Q: What surface does this minibinder cover?

A: It covers a patch of loops and helices on a 5'-deoxynucleotidase, where aromatic side chains lie among charged ones.

Q: Here is the target: MSNLNQAVDFIKEIEKLKTVTRFNRTLDGRFENSAEHSWQCAIASMVLQEFYPEKLNIEKVITMLLIHDLGEIYAGDTWAFDDKNKVHSHDRELESINQTMSILPEEKYLNMKNAWLEFEKGQSFEARYARVIDALVPLINHLEVSEVNYNPDNISVDMVLEKKKFIKDESEELWKLTEELVKESVKKGLYL

And here is the 83-residue starting binder: GDDGDSGSDAEKEAQVQALFQQKRAAHKAYRAIASQYGDASDEVVGKDSEKSKLLNKELQAVKKIYFAIILKLDAQIKEIRAQ

Structure prediction before any mutation:
């Protein structure tokens, strides 16, 4: 199989990410898909970079954010507050990553898989910042798009803060933003 | 007066609360099913990739049904509140 044919097959494969539905809404009322989530995170990382205290290779951050949910093509999106199903989500997503990325020629496959693994490990400053963005964007969106008092699952402030508290260790400014977003979300009736 | 209206504010709020209860019930049902598929998937992940993929595909179909139910209930709530 030619490298061009493999690239086209990979492009056809990742279209499937558009069919993976997430639990957050869009402004027009539908549930967002994982491809548009990844796109928005990549853009957010560009405009929030100055509020992260470490120097970053922004191209690596953007790359990681654009590909970070490709494992959801076959594993699906796991709800943030479904702690039981999150325990093995990495392994299910890794299997999906191997299935999707192995369509590419070996060098491209390994490079892309390594970027995904870097995001999953969360050890480099780029990966740590990318994970802050990935946690922050859904909070911003949920506040923006949700109707007043939308909390059918009775999610508490404490549950939200438990998932977001790591941001405090990453950036004082982005943590302050996180706290303000949670306060505004509570005023809107989105959390108990 | 307000006796001639199609429903009181209290009656509309009771209807909305019943719909919120249906949304909670739908989510609880989805989570129970998702837990069962997660358990089955964990038994085969890394061992039988075709069965792992099939289980995840089936769960995605269940999730699609759940989302459709929620969207319908939200539209009903919006309609009541617009009255």
């Amino acid at each position: 199989m030619s490298n061009l044919n493999q690239a086209v097959d990979f492009i056809k494969e990742i279209e499937k990410l558009k069919t993976v539905t997430r639990f957050n809404r869009t402004l027009d009322g539908r549930f967002e898909n994982s491809a548009e989530h990844s796109w928005q995170c990549a853009i957010a990382s560009m405009v929030l970079q100055e509020f992260y205290p470490e120097k970053l290779n922004i191209e690596k951050v953007i790359t990681m954010l654009l590909i970070h949910d490709l494992g959801e093509i076959y594993a699906g999106d796991t709800w943030a507050f479904d702690d039981k199903n999150k325990v093995h989500s990495h392994d299910r997503e890794l299997e999906s990553i191997n299935q999707t990325m192995s369509i590419l020629p070996e060098e491209k496959y390994l490079n892309m898989k390594n970027a995904w693994l870097e995001f999953e490990k969360g050890q480099s400053f780029e990966a740590r910042y990318a994970r802050v963005i990935d946690a922050l964007v859904p909070l911003i969106n949920h506040l923006e798009v949700s109707e007043v008092n939308y909390n059918p699952d009775n999610i508490s402030v404490d549950m939200v803060l438990e998932k977001k508290k790591f941001i405090k260790d990453e950036s004082e400014e982005l943590w302050k933003l996180t706290e303000e977003l949670v306060k505004e979300s509570v005023k809107k009736g989105l959390y108990l | 007066g307000d006796d001639g209206d199609s429903g009181s504010d209290a009656e509309k709020e009771a209807q909305v609360q019943a719909l919120f209860q249906q949304k909670r019930a739908a989510h609880k049902a989805y989570r129970a099913i998702a837990s069962q598929y997660g358990d089955a998937s964990d038994e085969v992940v890394g061992k039988d990739s075709e069965k792992s993929k099939l289980l995840n595909k089936e769960l995605q179909a269940v999730k699609k049904i759940y989302f459709a139910i929620i969207l319908k209930l939200d539209a009903q709530i919006k309609e009541i509140r617009a009255q």

How are mutations judged?

A: Each round mutates the incumbent, the best binder so far, and is compared with it. All structures and binding effects here are computed predictions; none is measured.

Q: What does K23→R + F67→Y do?

A: The pair is predicted to be tolerated, without gain, so the incumbent stays. On helix 1, R23 keeps touching target P152 and adds a hydrogen bond to target Y150 and a salt bridge to target D153, though it nears the target's positive R25. On helix 2, Y67 retains packing against target T21, F23 and F31 and hydrogen-bonds to the target's R22 backbone.

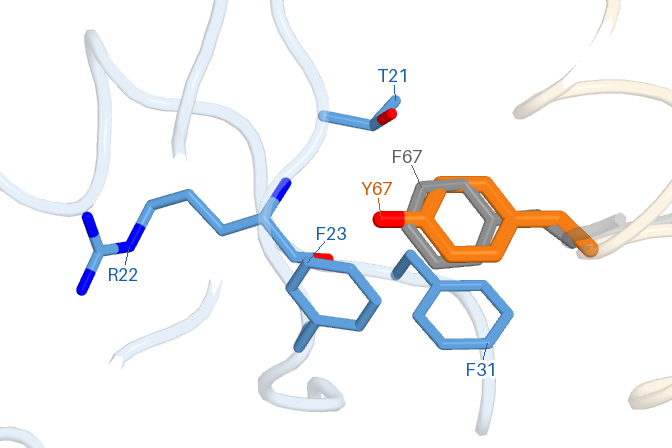
F67→Y beside target T21, R22, F23 and F31, with the old side chain gray, the new orange and target residues blue. Throughout, dashed lines are the polar contacts of just the one model drawn; the description keeps to bonds found in a majority of the models.

Q: And R31→E?

A: This is predicted to be damaging. R31 on helix 1 lies against target W79, whereas the glutamate variant cannot be placed reliably. An aromatic face probably suits a long, positive side chain better than an acid.

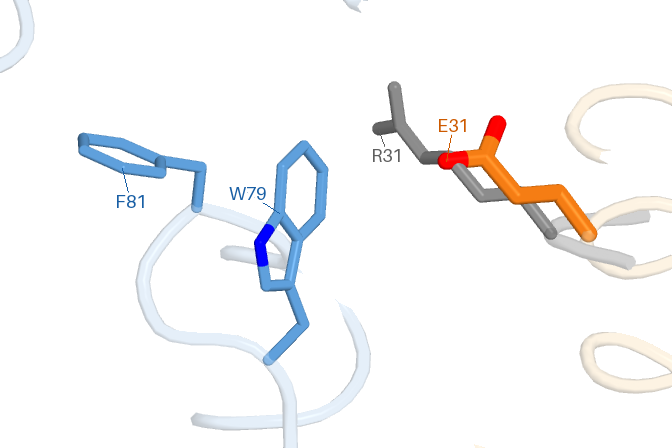
R31→E laid onto the earlier pose, near target W79 and F81.

Q: What about S49→K + I70→D?

A: Together they are predicted to be advantageous, and both enter the incumbent. On helix 2, K49 rests against target E95, which serine only grazed, while D70 keeps isoleucine's contact with target F31. Better charge matching may help, but neither mutation can be credited alone.

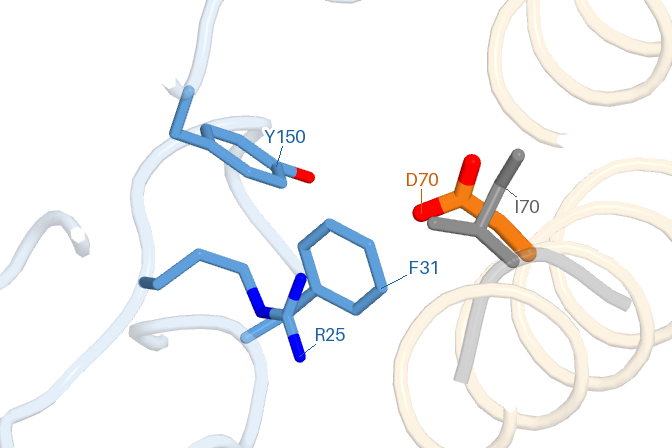
I70→D with target R25, F31 and Y150.

Q: How does F67→Y fare by itself?

A: Alone, it is predicted to be damaging. The ring still meets target T21, F23 and F31 and adds hydrogen bonds to that threonine, so the contacts do not explain the loss. K23→R may have compensated earlier, although the incumbent also differed.

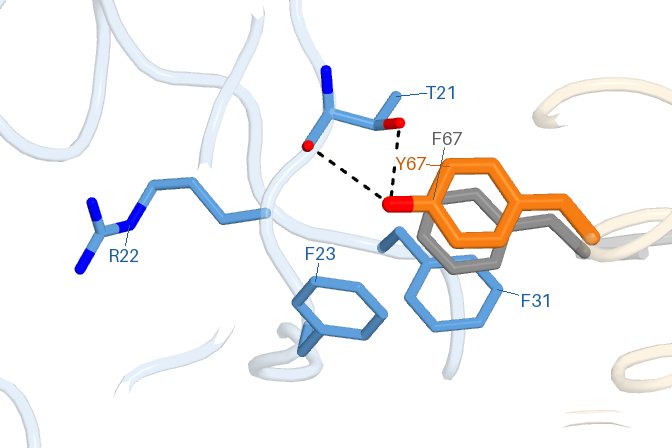
F67→Y among target T21, R22, F23 and F31.

Q: What happens with G46→R?

A: The prediction is a damaging change. This glycine, in the loop between the binder's helices, hydrogen-bonds through its backbone to target E95. Arginine finds no lasting partner and the binder shifts, suggesting that the loop depends on glycine's small size or flexibility.

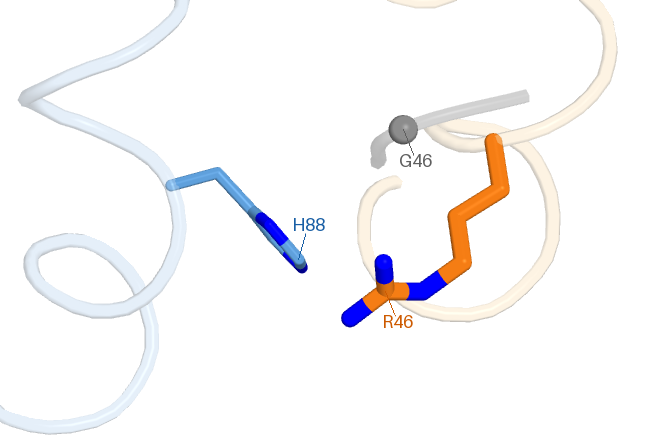
G46→R near target H88, with the old binder laid onto the new pose.

Q: And Q60→N?

A: Shortening this helix 2 amide is predicted to be damaging. Glutamine only brushes target G76, and asparagine brushes target I73 and G76. Such faint contacts leave the cause unclear.

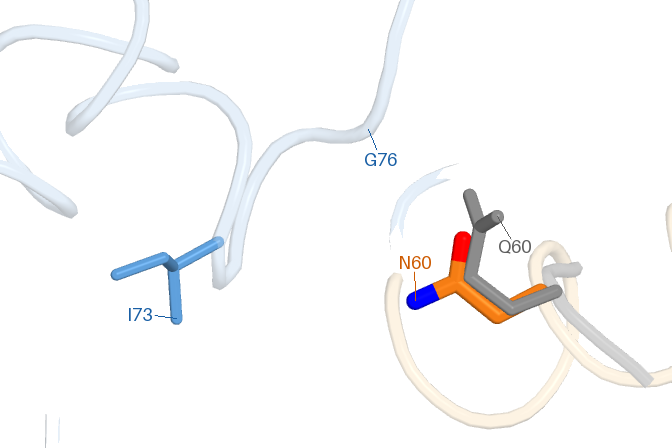
Q60→N beside target I73 and G76.

Q: What does F67→M do?

A: It is predicted to be advantageous and is carried forward. Methionine covers the same target residues, T21, F23 and F31, and its flexible chain may fit them better than either aromatic ring. Elsewhere, binder Y30 gains contact with target F23, and binder D70 forms a salt bridge with target R25.

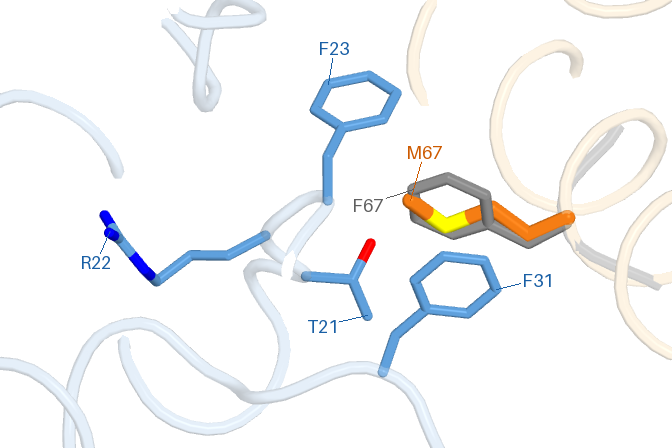
F67→M with target T21, R22, F23 and F31.

Q: How about S52→L?

A: Leucine is predicted to be tolerated, leaving the incumbent unchanged. This helix 2 position trades a hydrogen bond to target E95 for packing against it, apparently an even exchange.

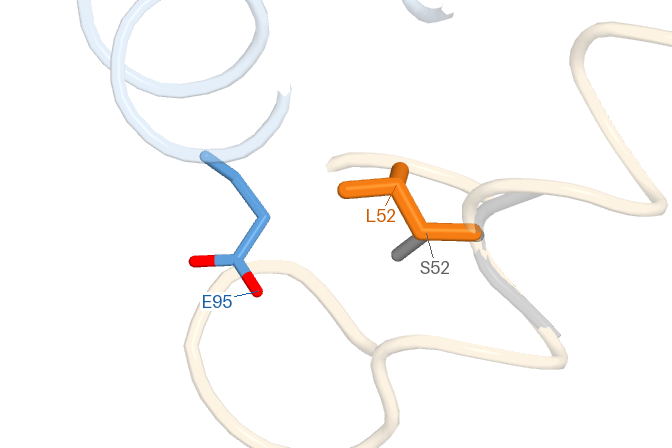
S52→L beside target E95.

Q: And S35→Q?

A: The predicted effect is neutral, so serine stays. Its hydrogen bond from helix 1 to target K84 gives way to glancing contacts with target K84 and N85, suggesting that the bond contributes little.

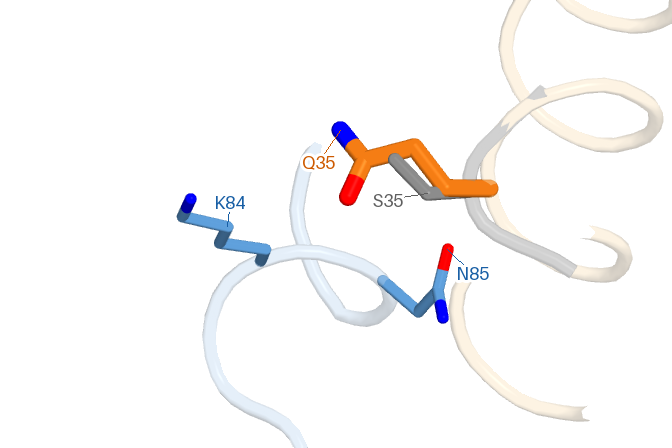
S35→Q near target K84 and N85.

Q: What comes of L71→V?

A: Valine is predicted to be damaging. Both side chains reach target F31 from helix 2, so no lost contact explains it. Valine's shorter reach or lower helix propensity could be responsible.

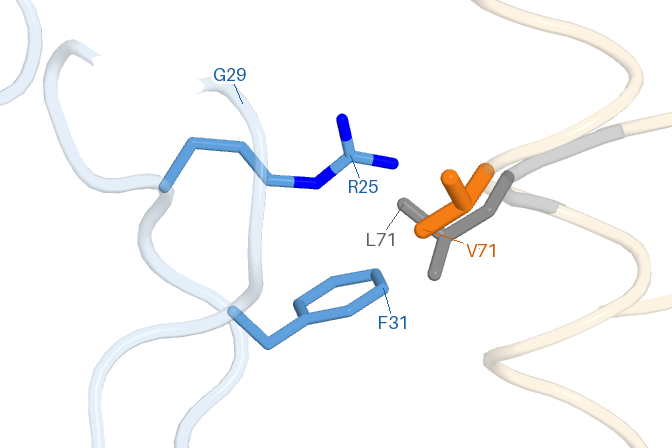
L71→V with target R25, G29 and F31.

Q: What about D74→N?

A: This mutation is predicted to be tolerated, but is not kept. A salt bridge from helix 2 to target R25 is replaced by a hydrogen bond to the target's G29 backbone. The binder shifts, and new contacts, including a salt bridge from binder R31 to target D82, may compensate.

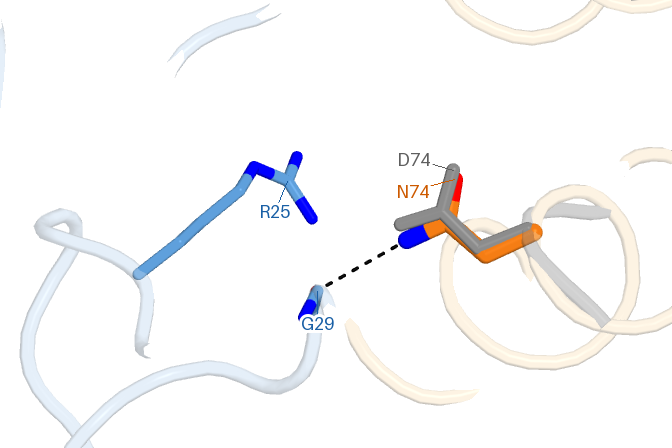
D74→N near target R25 and G29, with the old binder laid onto the new pose.

Q: How does R31→D + M67→R fare?

A: The combination is predicted to be severely damaging. R31 lay against target W79 and M67 against target T21, F23 and F31; now no dependable binding arrangement emerges. An acid beside tryptophan echoes R31→E, and a charge may disturb the largely nonpolar patch, but their effects cannot be separated.

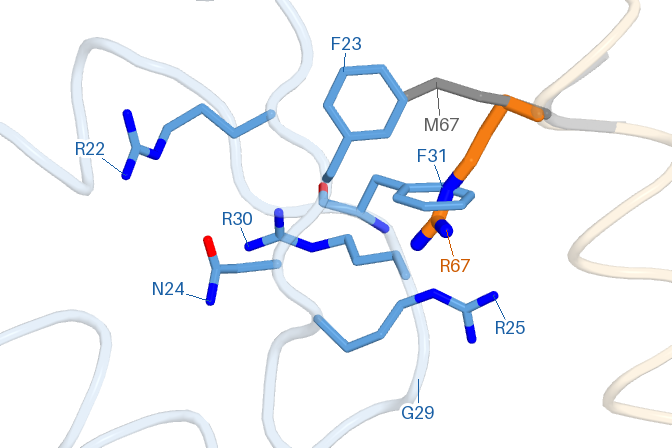
M67→R laid onto the earlier pose, near target R22, F23, R25 and F31.

Q: And K63→Q?

A: It is predicted to be damaging. From helix 2, lysine hydrogen-bonds to the backbones of target T21 and D77 while lying against target F23. Glutamine merely skims them, probably lacking the reach and charge to bridge the two loops.

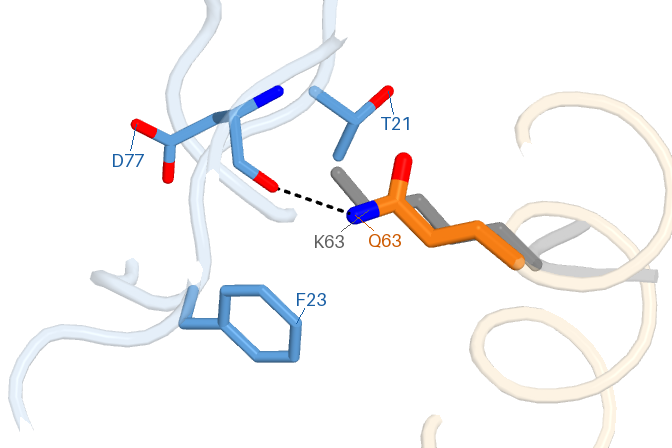
K63→Q among target T21, F23 and D77.

Q: What does K23→L do?

A: Leucine here is predicted to be damaging. It preserves packing against target Y150 and P152 and removes a like charge near target R25, but loses lysine's hydrogen bond to that tyrosine. The bond may outweigh the repulsion, though contacts also rearrange elsewhere.

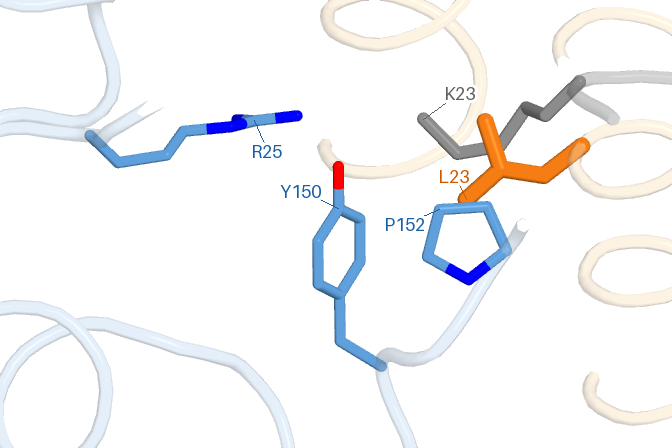
K23→L with target R25, Y150 and P152.

Q: What happens with N56→D + L71→F?

A: A strongly damaging effect is predicted. N56 on helix 2 hydrogen-bonded to the target's Y74 backbone, and L71 touched target F31; the variant's placement is uncertain. Aspartate cannot donate a hydrogen bond as asparagine does, and phenylalanine may crowd its site, so either or both could be responsible.

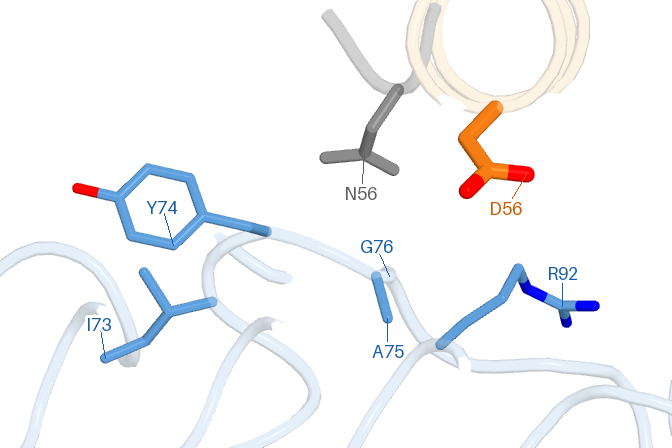
N56→D near target I73, Y74, A75, G76 and R92.

Q: How about K53→F?

A: Phenylalanine is predicted to be advantageous and joins the incumbent. On helix 2, lysine touched target Y74 and Q99; the ring keeps both and adds target E95 and S96, plausibly filling the space between the target's helices better. Binder K49 also gains a hydrogen bond to target Q99.

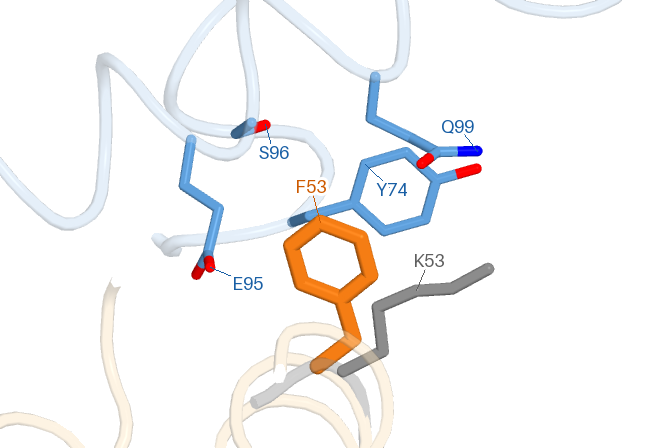
K53→F among target Y74, E95, S96 and Q99.

Q: And V45→P?

A: Proline is predicted to be damaging. The loop valine nestles against target D91, R92 and E95, whereas proline holds no stable contact. Nearby hydrogen bonds also disappear, including binder G46 to target E95, perhaps because proline's rigidity reshapes the loop.

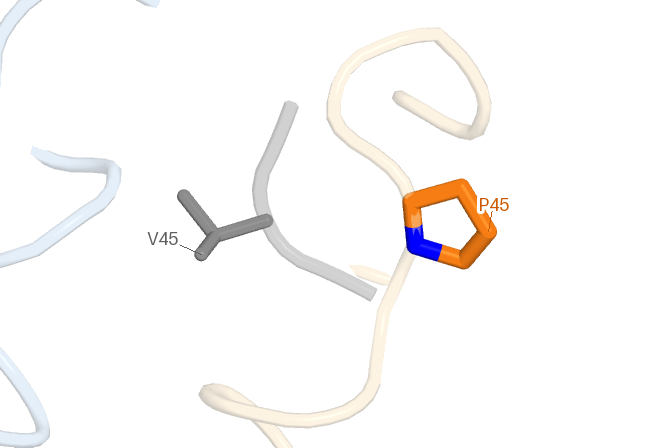
V45→P, with the old binder laid onto the new pose.

Q: Which design is best overall?

A: The one carrying S49→K + K53→F + F67→M + I70→D is predicted to be far better than the start, with a confidently modelled interface. Its sequence is: GDDGDSGSDAEKEAQVQALFQQKRAAHKAYRAIASQYGDASDEVVGKDKEKSFLLNKELQAVKKIYMAIDLKLDAQIKEIRAQ

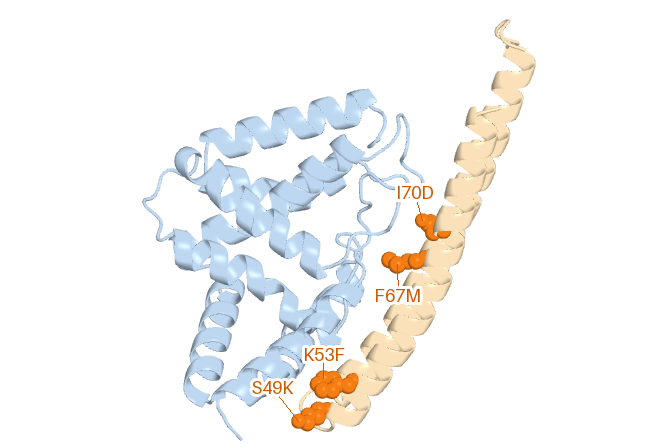
The final complex, with the target pale blue, the binder pale orange and side chains that differ from the start as orange spheres.

Q: What does this target want from a binder?

A: The predictions favor well-fitted nonpolar packing from helix 2: an aromatic ring at 53 against target Y74, flexible methionine at 67 against target T21, F23 and F31, and leucine at 71 beside target F31. They also favor long, positive side chains: R31 against target W79, K63 bridging target backbones, and K23 bonding to target Y150. Binder K49 and D70 are supported as a pair, and N56 is probably worth keeping for its backbone hydrogen bond. Binder positions 35, 52 and 74 look more forgiving.

The predictions argue against an acid at binder position 31, tyrosine alone at 67, shorter side chains at 60, 63 or 71, and disturbing the loop at V45 and G46.